Q: The target is a bacterial DUF4258 domain-containing protein: MKAPKLGRQELLNRVSLALTTGEYRILPHARQRCSERDVSLPDIEVVLEQGHHVPRRDRYDERLFNWSYCFEGQSVDGMPLRVIVAFEGWMLVVTVVRLGGGLEG

The starting nanobody, numbered sequentially along its chain, is: QVQLQESGGGSVQAGGSLKLSCAASGRTSNLFSMGWFRQAPGQDREFVATILRSGNANYADSVKGRFTISRDNAKNTGYLQMNSLKPEDTAVYYCAARLLGSSITGPRGLYWGQGTQVTVSS

Predicted starting complex, target first:
Amino acid sequence: MKAPKLGRQELLNRVSLALTTGEYRILPHARQRCSERDVSLPDIEVVLEQGHHVPRRDRYDERLFNWSYCFEGQSVDGMPLRVIVAFEGWMLVVTVVRLGGGLEG
Amino acid sequence: QVQLQESGGGSVQAGGSLKLSCAASGRTSNLFSMGWFRQAPGQDREFVATILRSGNANYADSVKGRFTISRDNAKNTGYLQMNSLKPEDTAVYYCAARLLGSSITGPRGLYWGQGTQVTVSS
């Protein structure tokens, strides 16, 4: 049985709370992407705080057995990023995509 | 190197109101979140409310509709307006703050004030 998808307001509240308390983790794939693309923790946090939810890119993640949610915005220095999050107690940063180069993760 | 100073605590009758303030000083350029926690005697410290730089706020279920958190980013100051106070709101209230991009996860990554007593009598 699939976990239910979060409604928009609950999603935004959970992301905000995770940013506020620091209750999030960067998963290995996302950590590798951050290293490859010079993306820092402040960049991820600014995108999640100031960016926007992109509902059409939300998808059920079979590896996590839960929904992932897409946010897009600009990093601290203006680099366009996509940040994919999920929830397993804490917020999980599943992947990060640098959009300026035409790449998607 | 962030210091937090609470003010505005005190004693009130049930049904009354108080407004707490938390002034942040020191290396505040990356101040990201501010919040309030409280601790009654013999209890663990519990979450009350938090607010991001953007103004997005989160509340514990026990205070929703009665408490309002706000912040003035220019002054690095957070506020907690507490209305319709109940005796069970009696506690020491602690201001907390987190810097942008802190690698320390969870509550251990928060800076804390010294606390201010709130007492609500019936």

A: Every structure and binding effect here is a computer prediction, not a measurement.

Q: In the binder's CDR1, Phe32 rests against the target's Leu19, Glu45 and Glu49. What does F32H do?

A: The mutant is predicted to bind much more weakly. It cannot be placed reliably on the target, so its contacts are unknown. A smaller, more polar ring may be a poor partner for the hydrophobic Leu19.

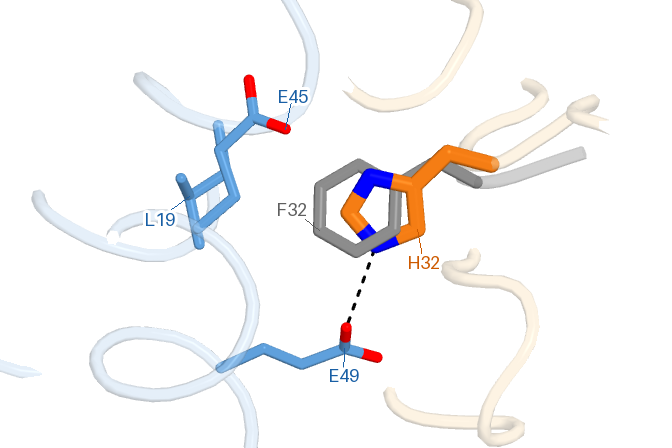
F32H, with the old side chain in gray, the new one in orange, and target residues Leu19, Glu45 and Glu49 in blue. The close-ups each come from a single predicted structure, whose polar contacts are dashed; some don't hold up in repeat predictions, and the text doesn't count them.

Q: What about L100V in CDR3, where leucine lies against the target's Pro42 and Val46?

A: This change is expected to reduce affinity sharply, and no dependable complex emerges. Valine is still hydrophobic, but it is shorter and branches nearer the backbone, so it may fail to reach that nonpolar patch.

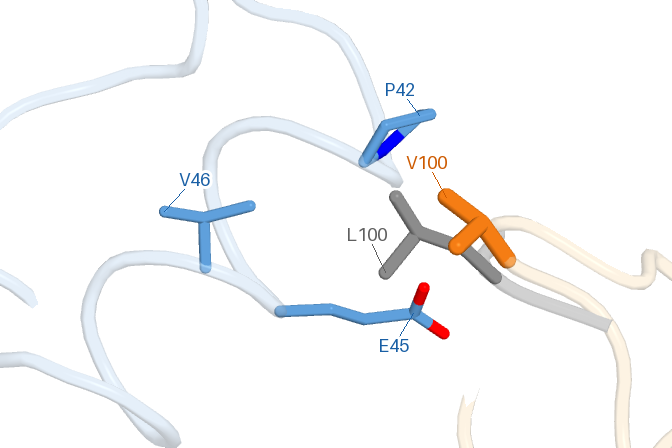
L100V beside target residues Pro42, Glu45 and Val46.

Q: Arg98 in CDR3 forms a salt bridge with the target's Glu45, hydrogen-bonds to the Leu19 backbone and lies along Thr20, Thr21 and Gly22. How does R98E fare?

A: It is a far poorer predicted binder, with no trustworthy placement. Reversing the charge probably turns attraction to Glu45 into repulsion, and glutamate cannot donate a hydrogen bond to a backbone carbonyl.

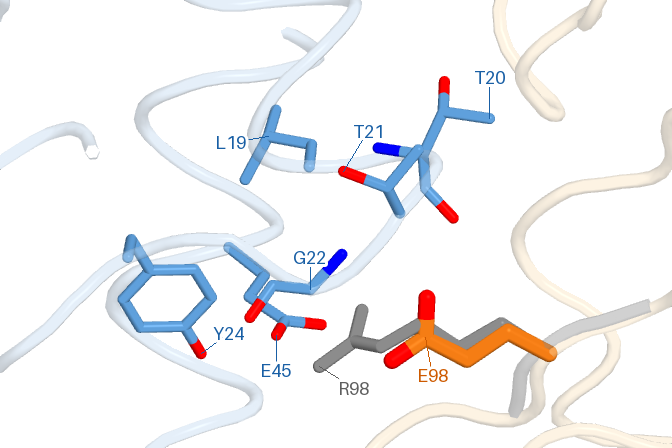
R98E laid onto the earlier design's pose, with target residues Leu19 to Gly22, Tyr24 and Glu45.

Q: And L52N in CDR2, where leucine contacts the target's Ser16 and Leu19?

A: That is predicted to impair binding severely, so the starting design remains the running best. The mutant's position on the target is uncertain. A polar amide is presumably costly to bury where leucine covers the helix.

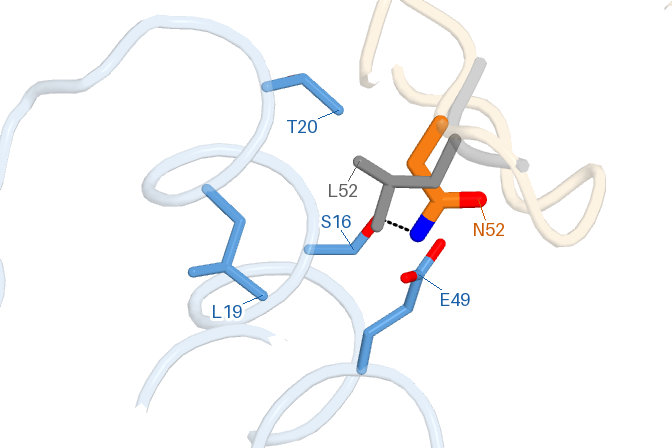
L52N with target residues Ser16, Leu19, Thr20 and Glu49.

Q: Leu110 in CDR3 only grazes the target's Thr20. What happens with L110M?

A: The mutant is predicted to bind more tightly and becomes the running best. Met110 settles against the target's Thr21, suggesting that its longer, flexible side chain reaches a surface that branched leucine misses.

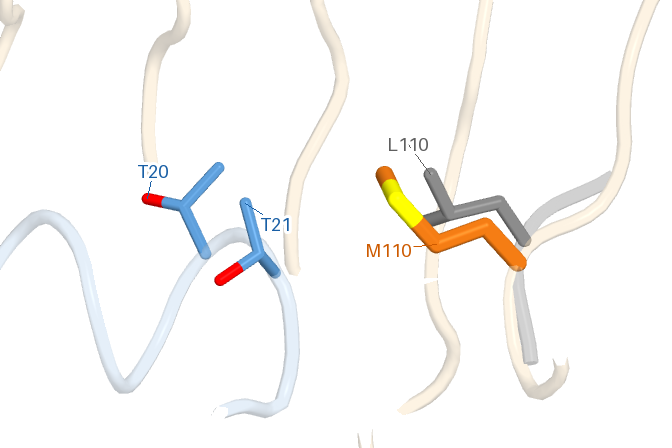
L110M near target residues Thr20 and Thr21.

Q: With Met110 in place, Arg53 in CDR2 makes only light contact with the target's Val46 and Glu49. What does R53S do?

A: Predicted binding is about the same, and the running best keeps arginine. Ser53 hydrogen-bonds to Glu49 through its backbone. Although Arg53 forms a salt bridge with Glu49 in the starting design, its charge seems dispensable in this background.

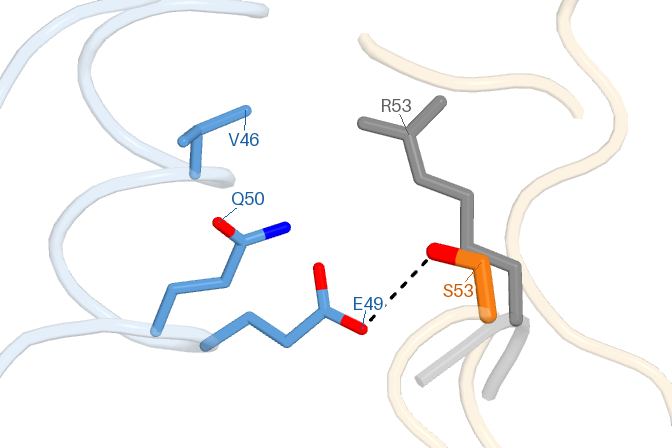
R53S alongside target residues Val46, Glu49 and Gln50.

Q: How about F32L, which replaces the binder's ring against the target's Leu19, Glu45 and Glu49?

A: Expected affinity hardly moves, so Phe32 stays. Of those contacts, Leu32 keeps only Glu49. Nearby, the binder's Ser54 and Asn58 lose hydrogen bonds while its Leu52 and Arg53 gain contacts. Taken with the histidine result, this suggests that hydrophobic character matters more here than a ring.

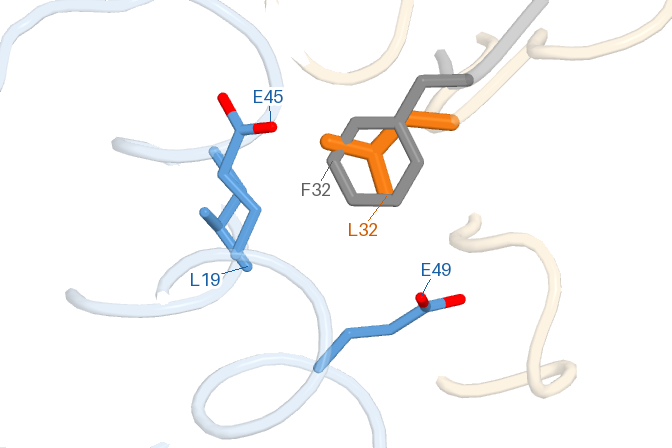
F32L with target residues Leu19, Glu45 and Glu49.

Q: Asn56 in CDR2 just brushes the target's Ser16 and Glu49. What comes of N56Y?

A: It is expected to enhance affinity, and it joins L110M in the running best. Tyr56 lies against the target's Leu12 and Ser16 and hydrogen-bonds to Gln9 and Asn13, while the binder's Asn58 gains a bond to the Asn13 backbone. This wider hold on the helix apparently outweighs losses elsewhere, including the salt bridge and hydrogen bond of the binder's Arg98.

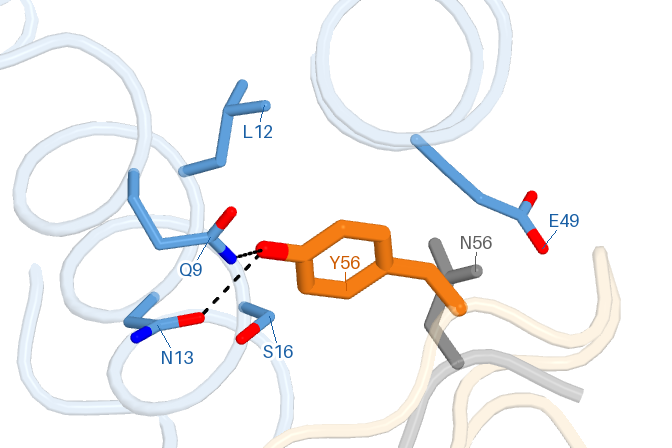
N56Y among target residues Gln9, Leu12, Asn13, Ser16 and Glu49.

Q: What if Y56M replaces that tyrosine, which spans the target's Gln9, Leu12, Asn13 and Ser16?

A: The result is a poorer predicted binder, and tyrosine is retained. Met56 contacts only Ser16. A flexible chain probably cannot cover the helix as a broad ring does, and both of tyrosine's hydrogen bonds are gone.

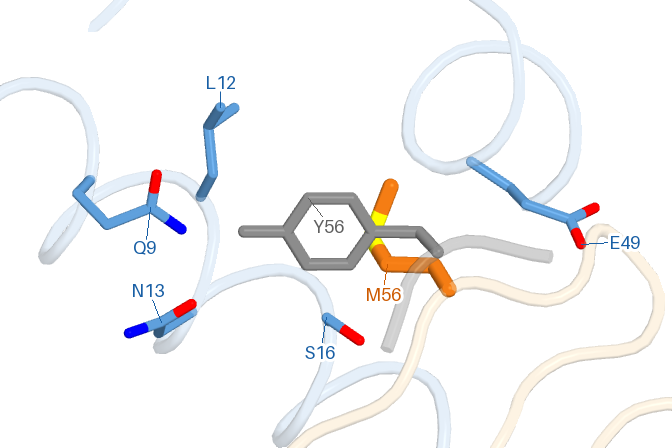
Y56M with target residues Gln9, Leu12, Asn13, Ser16 and Glu49.

Q: Asn58 in CDR2 touches the target's Asn13 and hydrogen-bonds to its backbone. What is the effect of N58F?

A: The mutant is predicted to bind far more weakly. Phe58 contacts the target's Asn13 and Leu17, but the hydrogen bond is lost, as are more distant interactions made by the binder's Arg53, Gly106 and Pro107. The bulky ring may push the nanobody out of position.

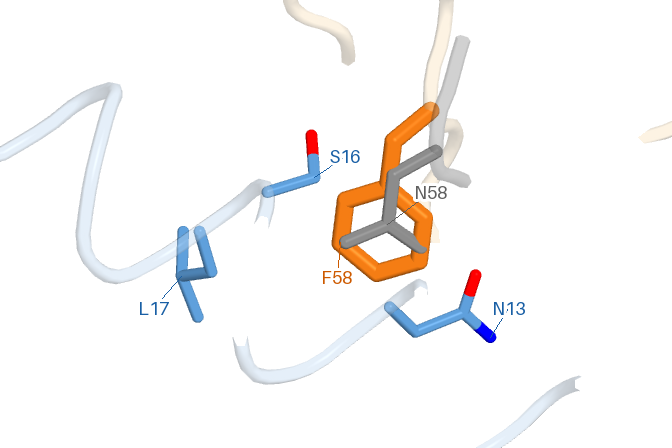
N58F beside target residues Asn13, Ser16 and Leu17.

Q: And N58H, at that same contact with the target's Asn13?

A: It too is expected to reduce affinity greatly, so Asn58 stays. His58 merely skims the target's Leu17, and the binder's Tyr56 loses its hydrogen bond to the target's Gln9. Since polar and nonpolar rings both fare badly, the site seems to suit the size and geometry of a small amide.

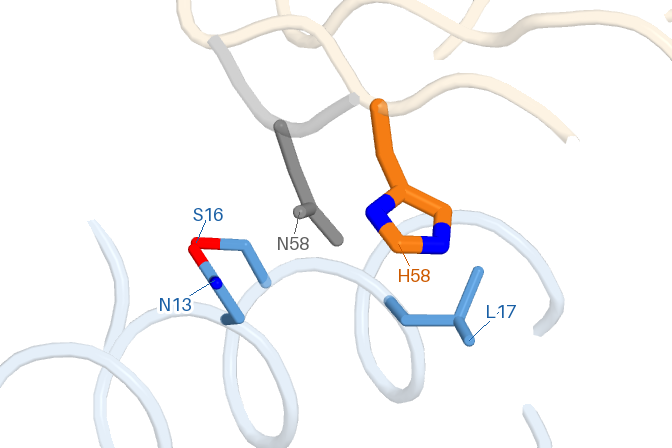
N58H beside target residues Asn13, Ser16 and Leu17.

Q: Ser33 in CDR1 sits against the target's Thr20. How does S33T turn out?

A: This change is predicted to impair binding heavily. Thr33 keeps the contact and even adds a hydrogen bond to the Thr20 backbone, but the binder's Arg53, Gly106 and Pro107 lose interactions with the target's Glu49, Gly22 and Glu23, respectively. The extra methyl group may crowd a tight spot and shift the rest of the interface.

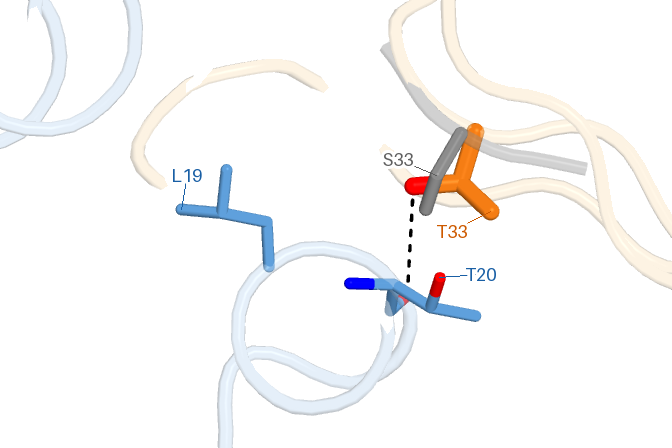
S33T next to target residues Leu19 and Thr20.

Q: In CDR3, Thr105 leans on the target's Trp90. What about T105D?

A: That makes a much poorer predicted binder. Asp105 finds no lasting partner, although the binder's Ile104 picks up contact with the target's Tyr24. A carboxylate is probably less suited to tryptophan's ring than threonine, with its nonpolar methyl group.

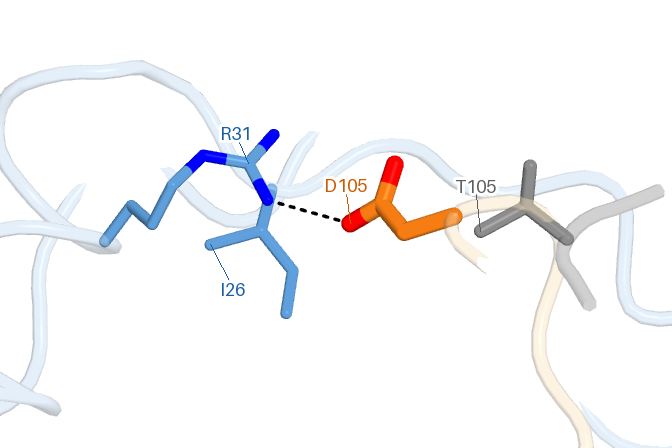
T105D, with the old binder laid onto the new pose and target residues Ile26 and Arg31 drawn.

Q: Gly101 in CDR3 hydrogen-bonds through its backbone to the target's Glu45. What does G101L do?

A: It is expected to reduce affinity by a wide margin. Leu101 reaches the target's Pro42, but the backbone bond disappears and the binder's Thr105 leaves the target's Trp90. Glycine likely lets the loop approach in a way that a bulky side chain prevents.

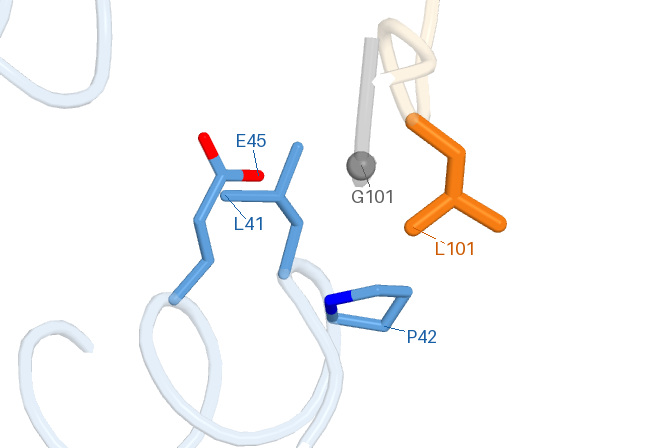
G101L with target residues Leu41, Pro42 and Glu45.

Q: Returning to the binder's Tyr56 and its contacts with the target's Gln9, Leu12, Asn13 and Ser16, how does Y56L fare?

A: The mutant is predicted to bind more weakly, leaving the running best as it is. Like methionine, Leu56 keeps only Ser16. Hydrophobicity alone appears insufficient at this position.

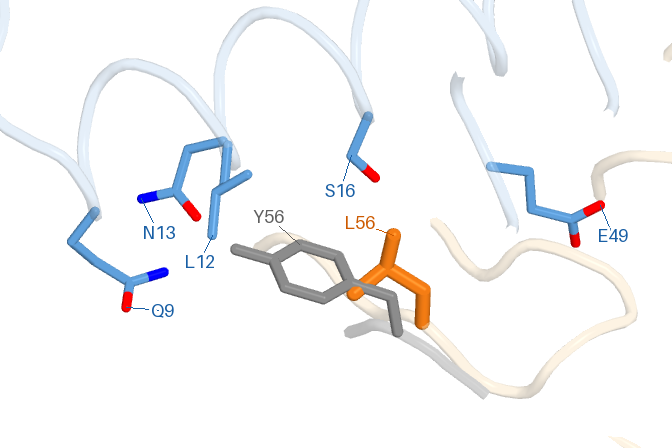
Y56L among target residues Gln9, Leu12, Asn13, Ser16 and Glu49.

Q: Gly106 in CDR3 shares a backbone-to-backbone hydrogen bond with the target's Gly22. What follows from G106R?

A: It is predicted to impair binding drastically. Arg106 loses that bond and only glances off the target's Leu41, while the binder's Thr105 and Pro107 part from the target's Trp90 and Glu23. Making room for arginine probably displaces this stretch of the loop.

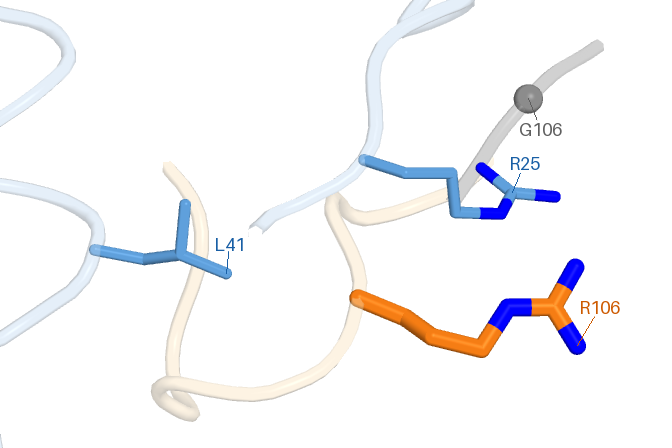
G106R, with the old binder laid onto the new pose and target residues Arg25 and Leu41 drawn.

Q: What about Y56W, given that tyrosine bonds to the target's Gln9 and Asn13 and covers Leu12 and Ser16?

A: The two are comparable predicted binders, and the running best keeps tyrosine. Trp56 lacks those hydrogen bonds but spreads over the target's Leu12, Val15, Ser16 and Glu49. Across the residues tried here, a large aromatic ring that reaches Leu12 seems to be what counts, with tryptophan's extra surface perhaps making up for the missing bonds.

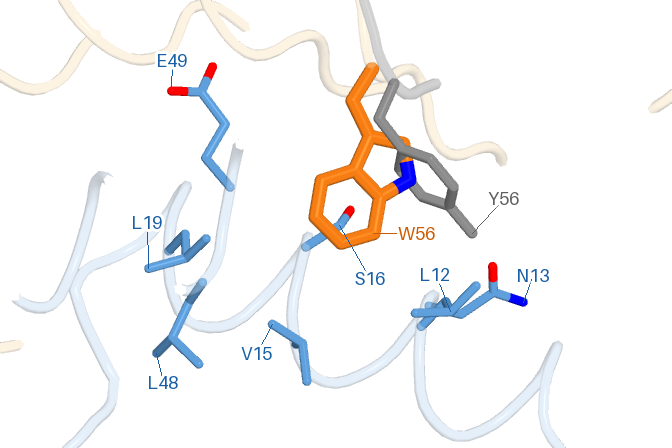
Y56W with target residues including Leu12, Val15, Ser16 and Glu49.

Q: And S33G, which removes the binder's side chain resting on the target's Thr20?

A: This is predicted to improve binding, and it is carried into the running best. Gly33 has only faint contact with Thr20, while the binder's Arg98 regains its salt bridge to the target's Glu45 and its bond to the Leu19 backbone. Those also return with S33T, so they cannot explain the gain alone. The trend from threonine through serine to glycine suggests that less bulk allows a better fit.

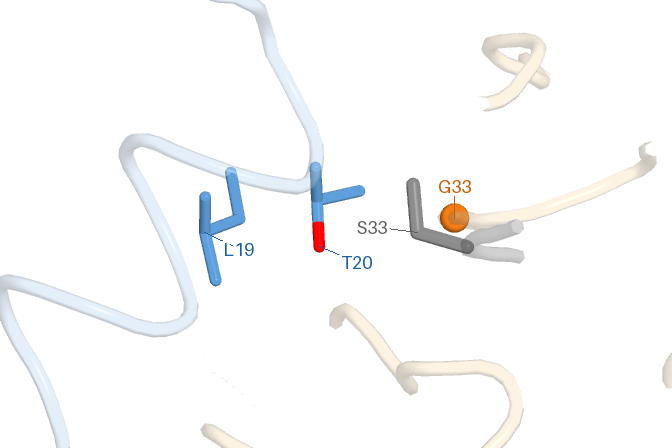
S33G next to target residues Leu19 and Thr20.

Q: With Gly33 beside it, the binder's Phe32 still touches the target's Leu19, Glu45 and Glu49. What does F32L do in this setting?

A: Predicted affinity is essentially unchanged, so phenylalanine stays. This time Leu32 keeps all of those contacts, with a few shifts nearby, such as the binder's Leu100 meeting the target's Glu45. Leucine again looks like an adequate hydrophobic substitute.

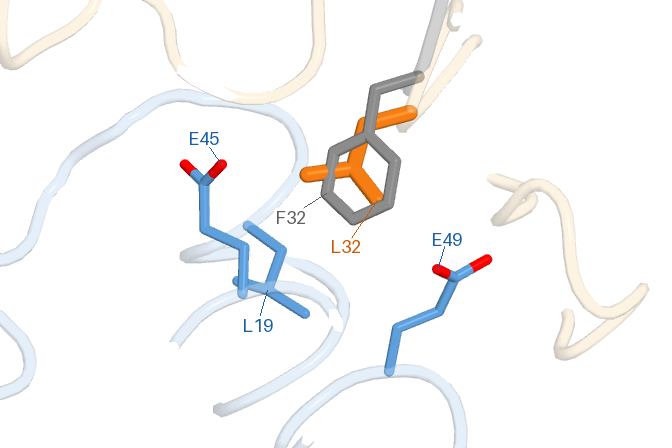
F32L amid target residues Leu19, Glu45 and Glu49.

Q: Which design is best overall?

A: S33G+N56Y+L110M, which is predicted to bind far more tightly than the starting nanobody and has a confidently modelled interface. Its sequence is: QVQLQESGGGSVQAGGSLKLSCAASGRTSNLFGMGWFRQAPGQDREFVATILRSGYANYADSVKGRFTISRDNAKNTGYLQMNSLKPEDTAVYYCAARLLGSSITGPRGMYWGQGTQVTVSS

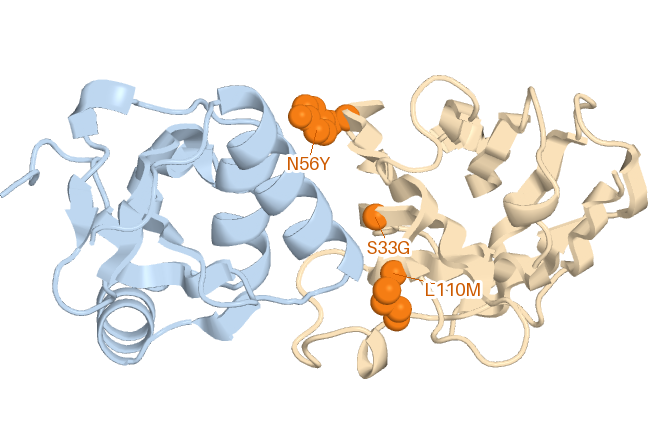
The whole final complex, with the target in pale blue, the binder in pale orange and the side chains that differ from the start as orange spheres.

Q: What does this target want from a binder?

A: The predictions favor a close fit around the target's Leu19 and Thr20 and the helix carrying Pro42, Glu45, Val46 and Glu49. On the binder, that means hydrophobic side chains: phenylalanine or leucine at 32, and leucine at 52 and 100. Arg98 supplies a positive charge opposite the target's Glu45, whereas the charge at binder position 53 appears optional in the one background tried.

Around that core, they favor a large aromatic residue at binder position 56 to cover the target's Leu12 and Ser16, a compact asparagine at 58 for its Asn13, threonine at 105 against its Trp90, and methionine at 110 to reach its Thr21. Glycine is preferred at binder positions 33, 101 and 106, where space seems tight.

They disfavor polar replacements at binder positions 32 and 52, a shorter side chain at 100, negative charge at 98 or 105, methionine or leucine in place of the ring at 56, rings at 58, and added bulk at the glycine positions, even when it brings a new local contact.